Client: What surface of the target does this nanobody cover?

Consultant: A helix and neighbouring segments near the C-terminus of a rhodanese domain-containing protein from Organic Lake phycodnavirus 2, with both hydrophobic and acidic side chains. All structures and binding effects here are model predictions, and experiments could disagree.

Client: These are the sequences, each numbered sequentially rather than by an antibody scheme.

Target: MGNIYSSFPMIHFEDIYKENSVLINTLQEHEQGCLIHNTIPANQEIHIMNTYLKTNKKVRIIIYGKNYGDKSIIKKFNQLKKLGFSNVFIYFGGMFEWIMLQEIYGNDNFKTDGTTLDILQFK

Starting nanobody: QVQLQESGGGLVQPGGSLRLSCAASGFTISNLPLRWYRQAPGEEREFVAFINASSDRTNYADSVKGRFTISRDNGKNTLYLQMNSLKPEDTAVYFCVALISFYEFSWGQGTQVTVSS

The first candidate makes p.Phe50Leu and p.Phe105Tyr in the binder, where Phe50 touches target Glu103, and Phe105 target Phe96 and Leu120. What happens?

Consultant: Predicted binding is much weaker, and no reliable pose emerges. Either substitution could be responsible.

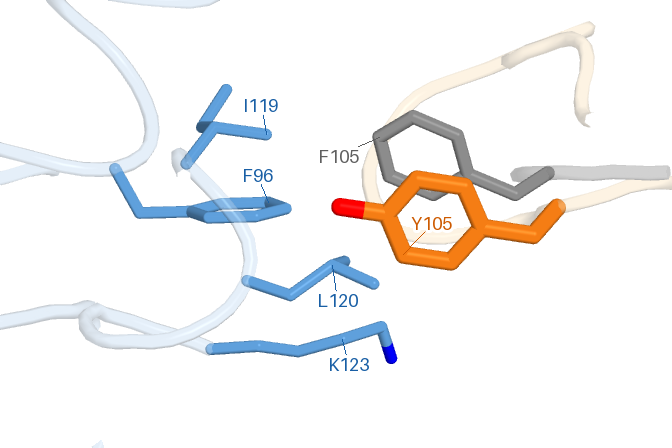
Binder p.Phe105Tyr, overlaid on the earlier pose, with the old side chain gray, the new orange, and target Phe96, Ile119, Leu120 and Lys123 blue. Throughout, dashed lines are the polar contacts of just the one model drawn; only those that persist from model to model count as bonds in the text.

Client: What about p.Leu32Thr in CDR1, where the leucine makes no lasting target contact?

Consultant: Computed binding goes up, making this the incumbent. Thr32 also stays clear of the target, while binder Arg57 gains a hydrogen bond to target Gln102. The effect may be indirect.

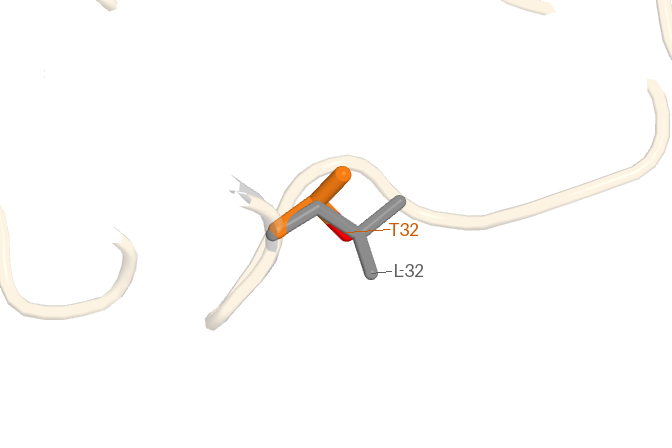
Binder p.Leu32Thr, with no target residue close enough to draw.

Client: Next come p.Asn59Leu and p.Ser101Ala. Asn59 in CDR2 touches target Leu117; Ser101 in CDR3 has no steady partner.

Consultant: Predicted binding is stronger, and both carry forward. Leu59 reaches target Thr115 as well as Leu117, while Ala101 makes no firm contact. Leucine plausibly suits those nonpolar surfaces, though its contribution isn't isolated.

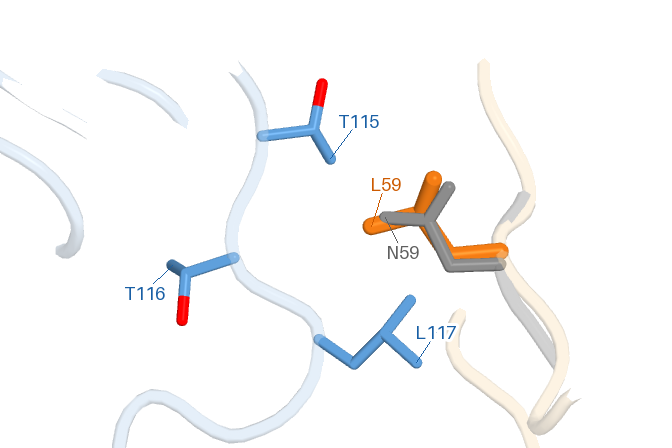
Binder p.Asn59Leu beside target Thr115, Thr116 and Leu117.

Client: And p.Pro33Arg? That CDR1 proline lies against target Glu103 and Ile104.

Consultant: Computed binding drops sharply, with no dependable placement. Despite the nearby acid, arginine may be too long here, or the loop may need proline's rigidity.

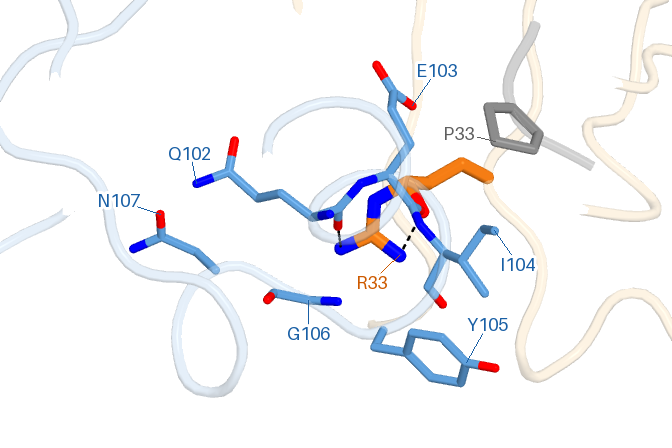
Binder p.Pro33Arg near target Glu103, Ile104 and Asn107.

Client: Consider p.Ala53Tyr with p.Phe102Leu. Ala53 in CDR2 touches target Ile104 and shares a backbone hydrogen bond with Glu103. Phe102 in CDR3 covers target Met100, Leu101, Ile104 and Tyr105.

Consultant: Computed binding goes up, giving a new incumbent. Tyr53 trades alanine's contacts for target Gly106, and Leu102 keeps all but Tyr105. Binder Pro33 loses target Ile104, and binder Arg57 loses its hydrogen bonds to target Gln102 and Asn107. A ring may lie well against glycine, but these contacts don't readily explain the gain.

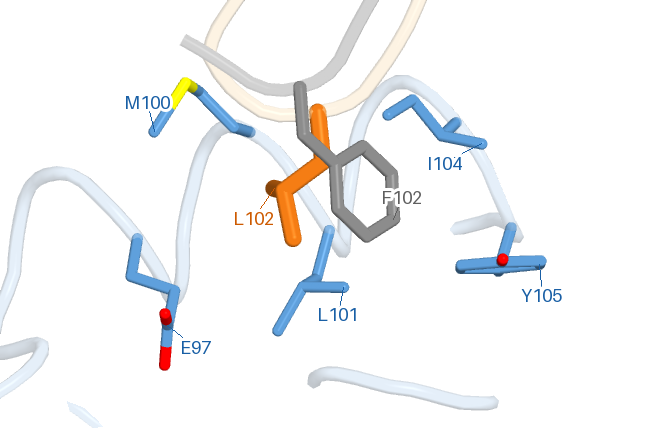
Binder p.Phe102Leu near target Met100, Leu101, Ile104 and Tyr105.

Client: How about p.Arg57Leu with p.Phe105Tyr? Arg57 in CDR2 grazes target Asn107 and Thr115; Phe105 now contacts target Phe96, Met100, Ile119 and Leu120.

Consultant: Predicted binding is far weaker. Leu57 makes no lasting contact, and the new tyrosine loses target Ile119. Binder Leu59 and Tyr103 lose target Thr115 and Tyr68, respectively. A hydroxyl may fit this greasy patch poorly, though removing arginine could also matter.

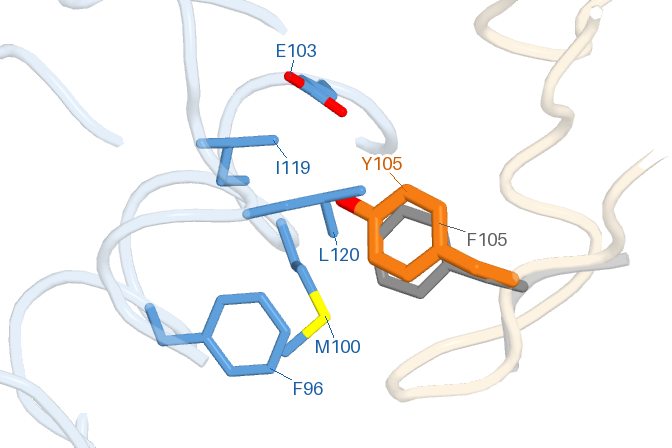
Binder p.Phe105Tyr near target Phe96, Met100, Ile119 and Leu120.

Client: What does p.Tyr103Trp do? This CDR3 tyrosine contacts target Tyr68, Phe96, Glu97 and Met100, hydrogen bonding to Glu97.

Consultant: Computed binding falls steeply. Tryptophan keeps the same neighbours but loses the hydrogen bond, suggesting that tyrosine's hydroxyl matters beyond ring packing.

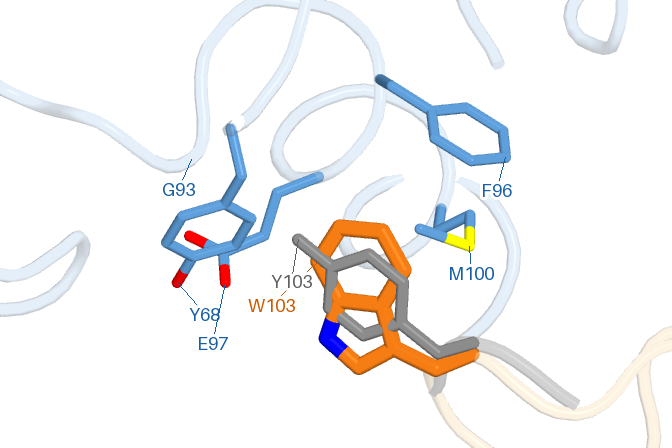
Binder p.Tyr103Trp among target Tyr68, Phe96, Glu97 and Met100.

Client: Take p.Pro33Lys with p.Phe105Tyr. Pro33 touches target Glu103, and Phe105 the hydrophobic patch around target Phe96.

Consultant: Predicted binding is much weaker, without a trustworthy pose. Both echo earlier setbacks, so their effects can't be separated.

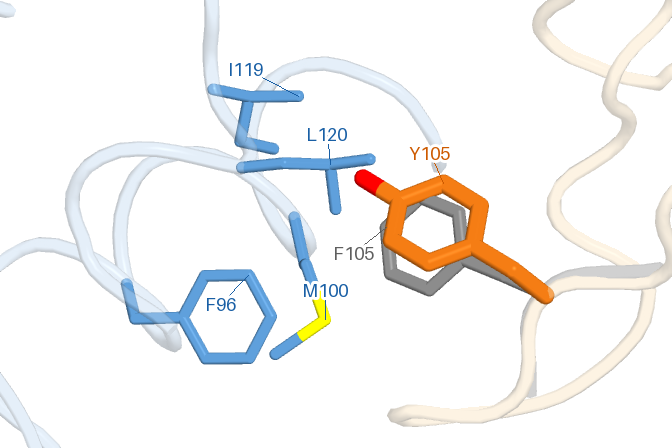
Binder p.Phe105Tyr, overlaid on the earlier pose, near target Phe96, Met100, Ile119 and Leu120.

Client: And p.Leu99Val, where the CDR3 leucine rests on target Met100 and Ile104?

Consultant: Computed binding goes down a long way. Valine retains only Ile104, while binder Tyr53 loses target Gly106 and binder Leu102 loses target Ile104. Leucine's reach and shape probably help seat its neighbours against the helix.

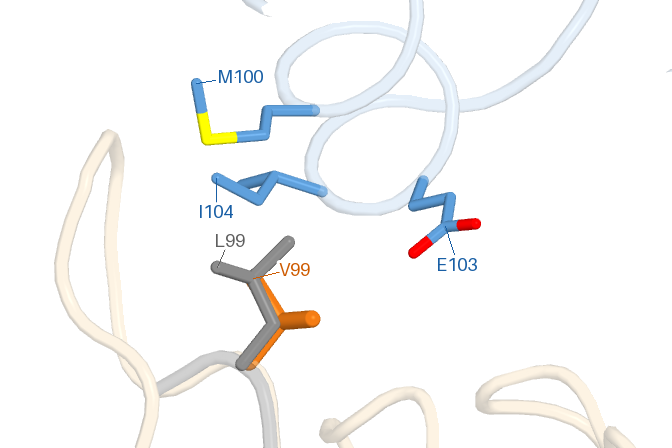
Binder p.Leu99Val facing target Met100, Glu103 and Ile104.

Client: Suppose we pair p.Leu99Phe with p.Leu102Arg. Both leucines touch target Met100 and Ile104, and Leu102 also meets target Leu101.

Consultant: Predicted binding weakens greatly, and the pose is uncertain. Phenylalanine might crowd the helix, or arginine might put charge against its hydrophobic face.

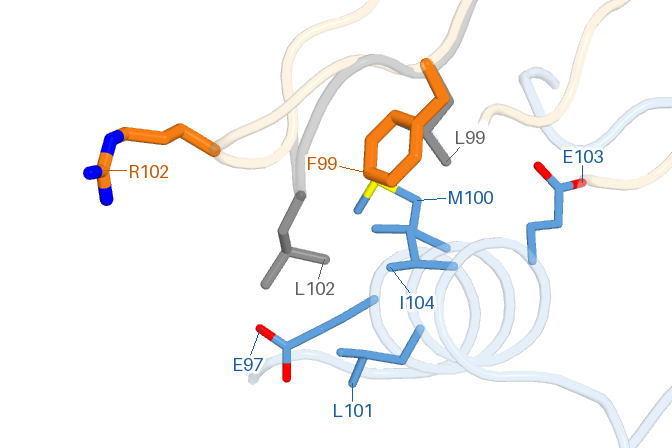
Binder p.Leu99Phe and p.Leu102Arg, overlaid on the earlier pose, near target Met100, Leu101 and Ile104.

Client: What of p.Leu59Val with p.Tyr103Phe? Leu59 spans target Thr115 and Leu117, and Tyr103 hydrogen bonds to target Glu97.

Consultant: There is a large fall in computed binding. Val59 loses Thr115; Phe103 keeps the ring contacts but cannot form the hydrogen bond. Either loss could contribute.

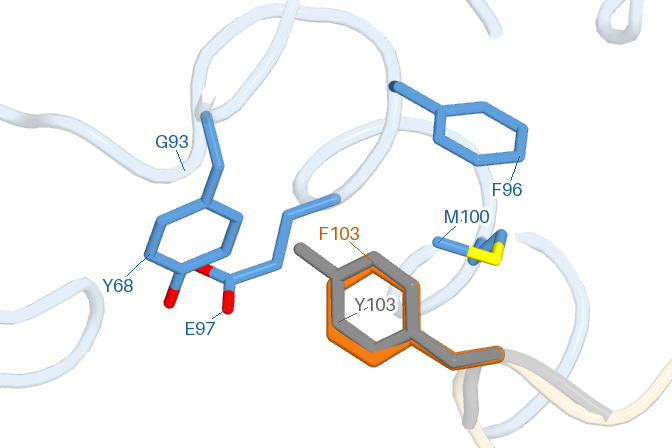
Binder p.Tyr103Phe among target Tyr68, Phe96, Glu97 and Met100.

Client: Then p.Pro33Gly with p.Phe105Ile? Pro33 meets target Glu103; Phe105 meets target Phe96, Met100, Ile119 and Leu120.

Consultant: Predicted binding is far weaker. Gly33 only brushes Glu103, and Ile105 retains just Phe96. Binder Leu99 gains target Glu103, but Leu59 loses target Thr115. Isoleucine seems unable to fill the ring's space, and glycine may loosen CDR1.

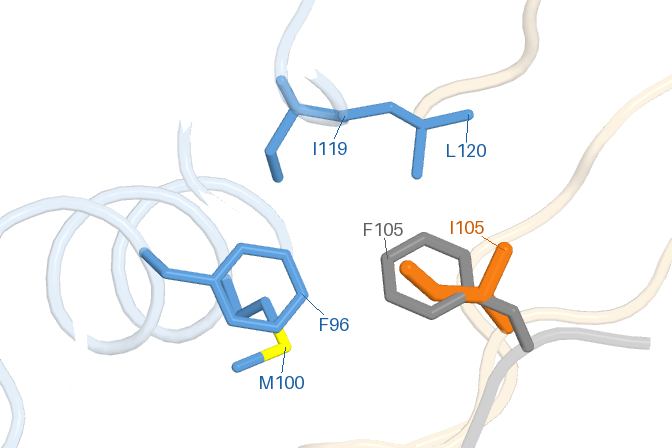
Binder p.Phe105Ile near target Phe96, Met100, Ile119 and Leu120.

Client: How do p.Ala101Phe and p.Phe105Met fare? Ala101 skims target Ile104, while Phe105 occupies that same hydrophobic patch.

Consultant: Computed binding drops heavily, and no convincing pose appears. Added bulk at 101 or the missing ring at 105 could be the cause.

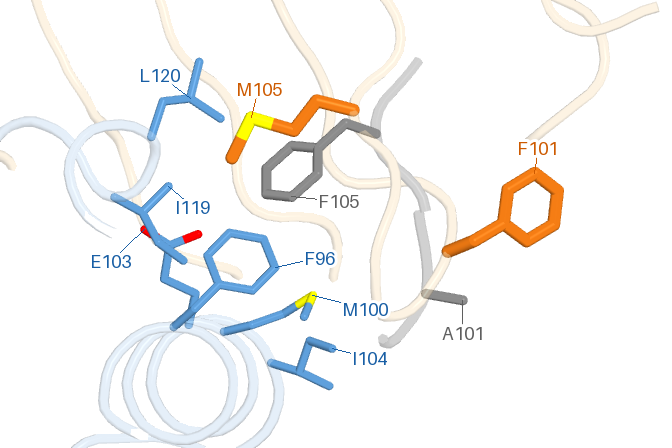
Binder p.Ala101Phe and p.Phe105Met, overlaid on the earlier pose, near target Phe96, Met100, Ile104 and Leu120.

Client: And p.Arg35Trp with p.Tyr53Gln? Arg35 in CDR1 forms a salt bridge with target Glu103 and touches Ile119; Tyr53 lies on target Gly106.

Consultant: Predicted binding is weaker. Trp35 keeps only Ile119, and Gln53 just grazes target Glu103 through Gly106. Binder Leu59 loses target Thr115. Binder Arg57 takes over the salt bridge, which may soften the loss.

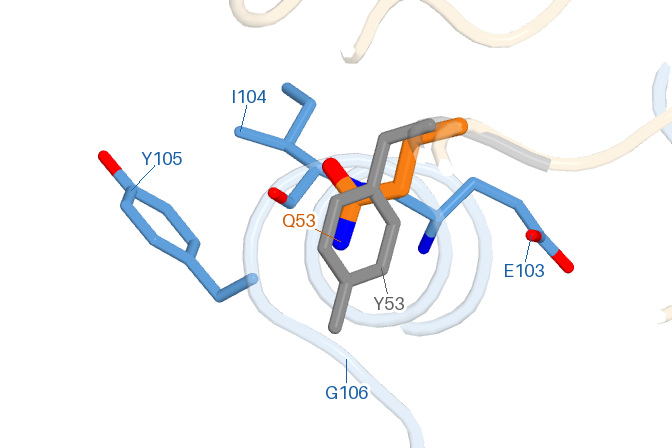
Binder p.Tyr53Gln beside target Glu103, Ile104, Tyr105 and Gly106.

Client: What about p.Leu102Met with p.Tyr103Phe? Leu102 covers target Met100, Leu101 and Ile104; Tyr103 bonds to target Glu97 and touches Tyr68.

Consultant: Computed binding goes down sharply. Met102 preserves leucine's contacts, but Phe103 loses the hydrogen bond and target Tyr68, and binder Tyr53 leaves target Gly106. The missing hydroxyl is again a suspect.

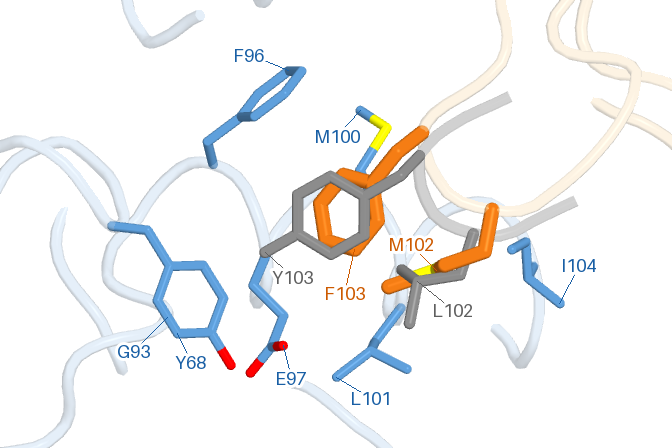
Binder p.Leu102Met and p.Tyr103Phe near target Tyr68, Glu97, Met100 and Ile104.

Client: Consider p.Arg35Ile with p.Phe50Ile. Both original residues contact target Glu103, and Arg35 also reaches target Ile119.

Consultant: Predicted binding is much weaker, and the binder shifts. Neither isoleucine holds a contact, while binder Leu59 and Tyr103 lose target Thr115 and Tyr68. Leaving the glutamate without its charged partner or neighbouring ring probably contributes.

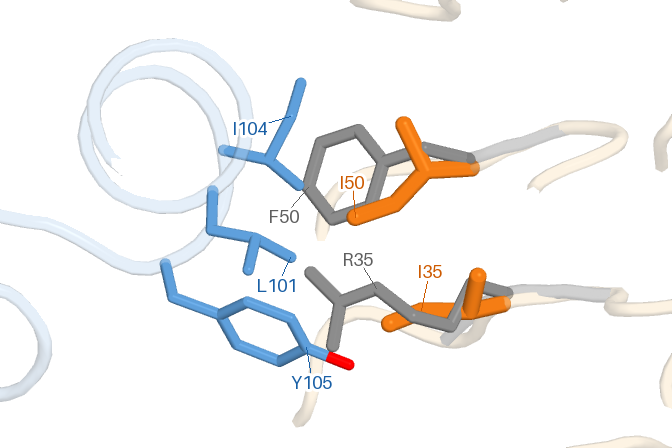
Binder p.Arg35Ile and p.Phe50Ile, with the old binder overlaid on the new pose, and target Leu101, Ile104 and Tyr105.

Client: And p.Ala101Tyr with p.Tyr103Arg? Ala101 lightly touches target Ile104, and Tyr103 sits against target Tyr68, Phe96, Glu97 and Met100.

Consultant: Computed binding falls greatly, leaving no reliable pose. Arginine could in principle pair with Glu97 but lacks the ring, and tyrosine may crowd position 101.

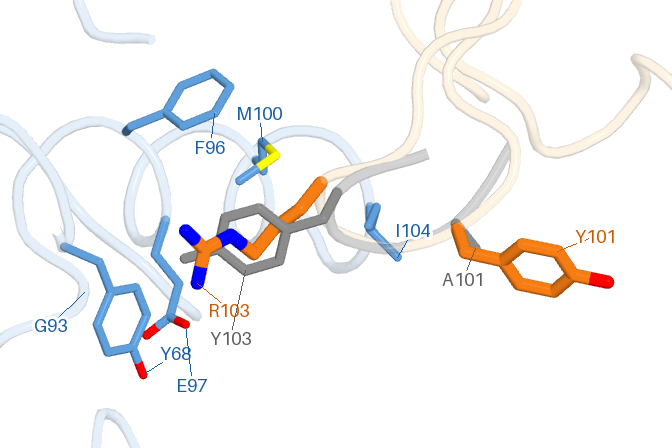
Binder p.Ala101Tyr and p.Tyr103Arg, overlaid on the earlier pose, near target Phe96, Glu97, Met100 and Ile104.

Client: Which design is best overall?

Consultant: The incumbent, carrying p.Leu32Thr, p.Ala53Tyr, p.Asn59Leu, p.Ser101Ala and p.Phe102Leu. Its predicted binding is far stronger than the starting design's, and its interface is modelled with confidence.

Its sequence is: QVQLQESGGGLVQPGGSLRLSCAASGFTISNTPLRWYRQAPGEEREFVAFINYSSDRTLYADSVKGRFTISRDNGKNTLYLQMNSLKPEDTAVYFCVALIALYEFSWGQGTQVTVSS

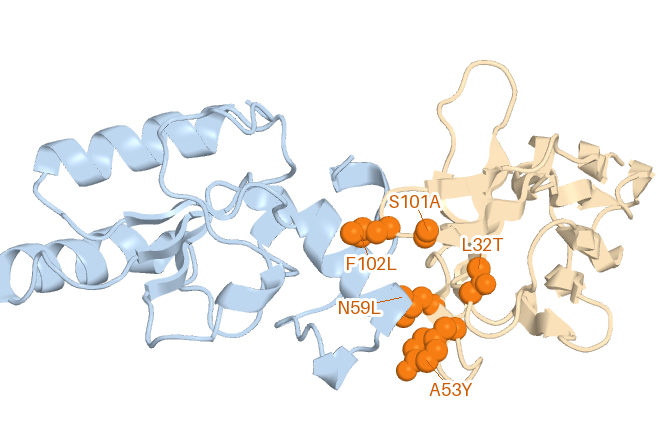
The whole final complex, target pale blue and binder pale orange, with side chains that differ from the start as orange spheres.

Client: So what does this target want from a binder?

Consultant: The predictions favor closely fitted hydrophobic side chains with well-placed polar partners. In CDR3, that means leucines at 99 and 102 against target Met100 and Ile104, Tyr103 hydrogen bonding to target Glu97, and Phe105 on target Phe96, Met100, Ile119 and Leu120.

Binder Arg35 supplies a positive charge for target Glu103, flanked by binder Pro33 and Phe50. Binder Tyr53 covers target Gly106, and Leu59 target Thr115 and Leu117. Framework Tyr37, Phe47 and Trp107 contact target Leu117 to Leu120, with Tyr37 hydrogen bonding to Asp118, though none is varied. Away from the contacts, threonine is favored over leucine at binder position 32.

The clearest things to avoid in the binder, each seen alone, are arginine at 33, valine at 99 and tryptophan at 103. Paired substitutions also argue, less directly, against bulky rings at 101, removing the hydroxyl at 103, and replacing Arg35 or Phe105.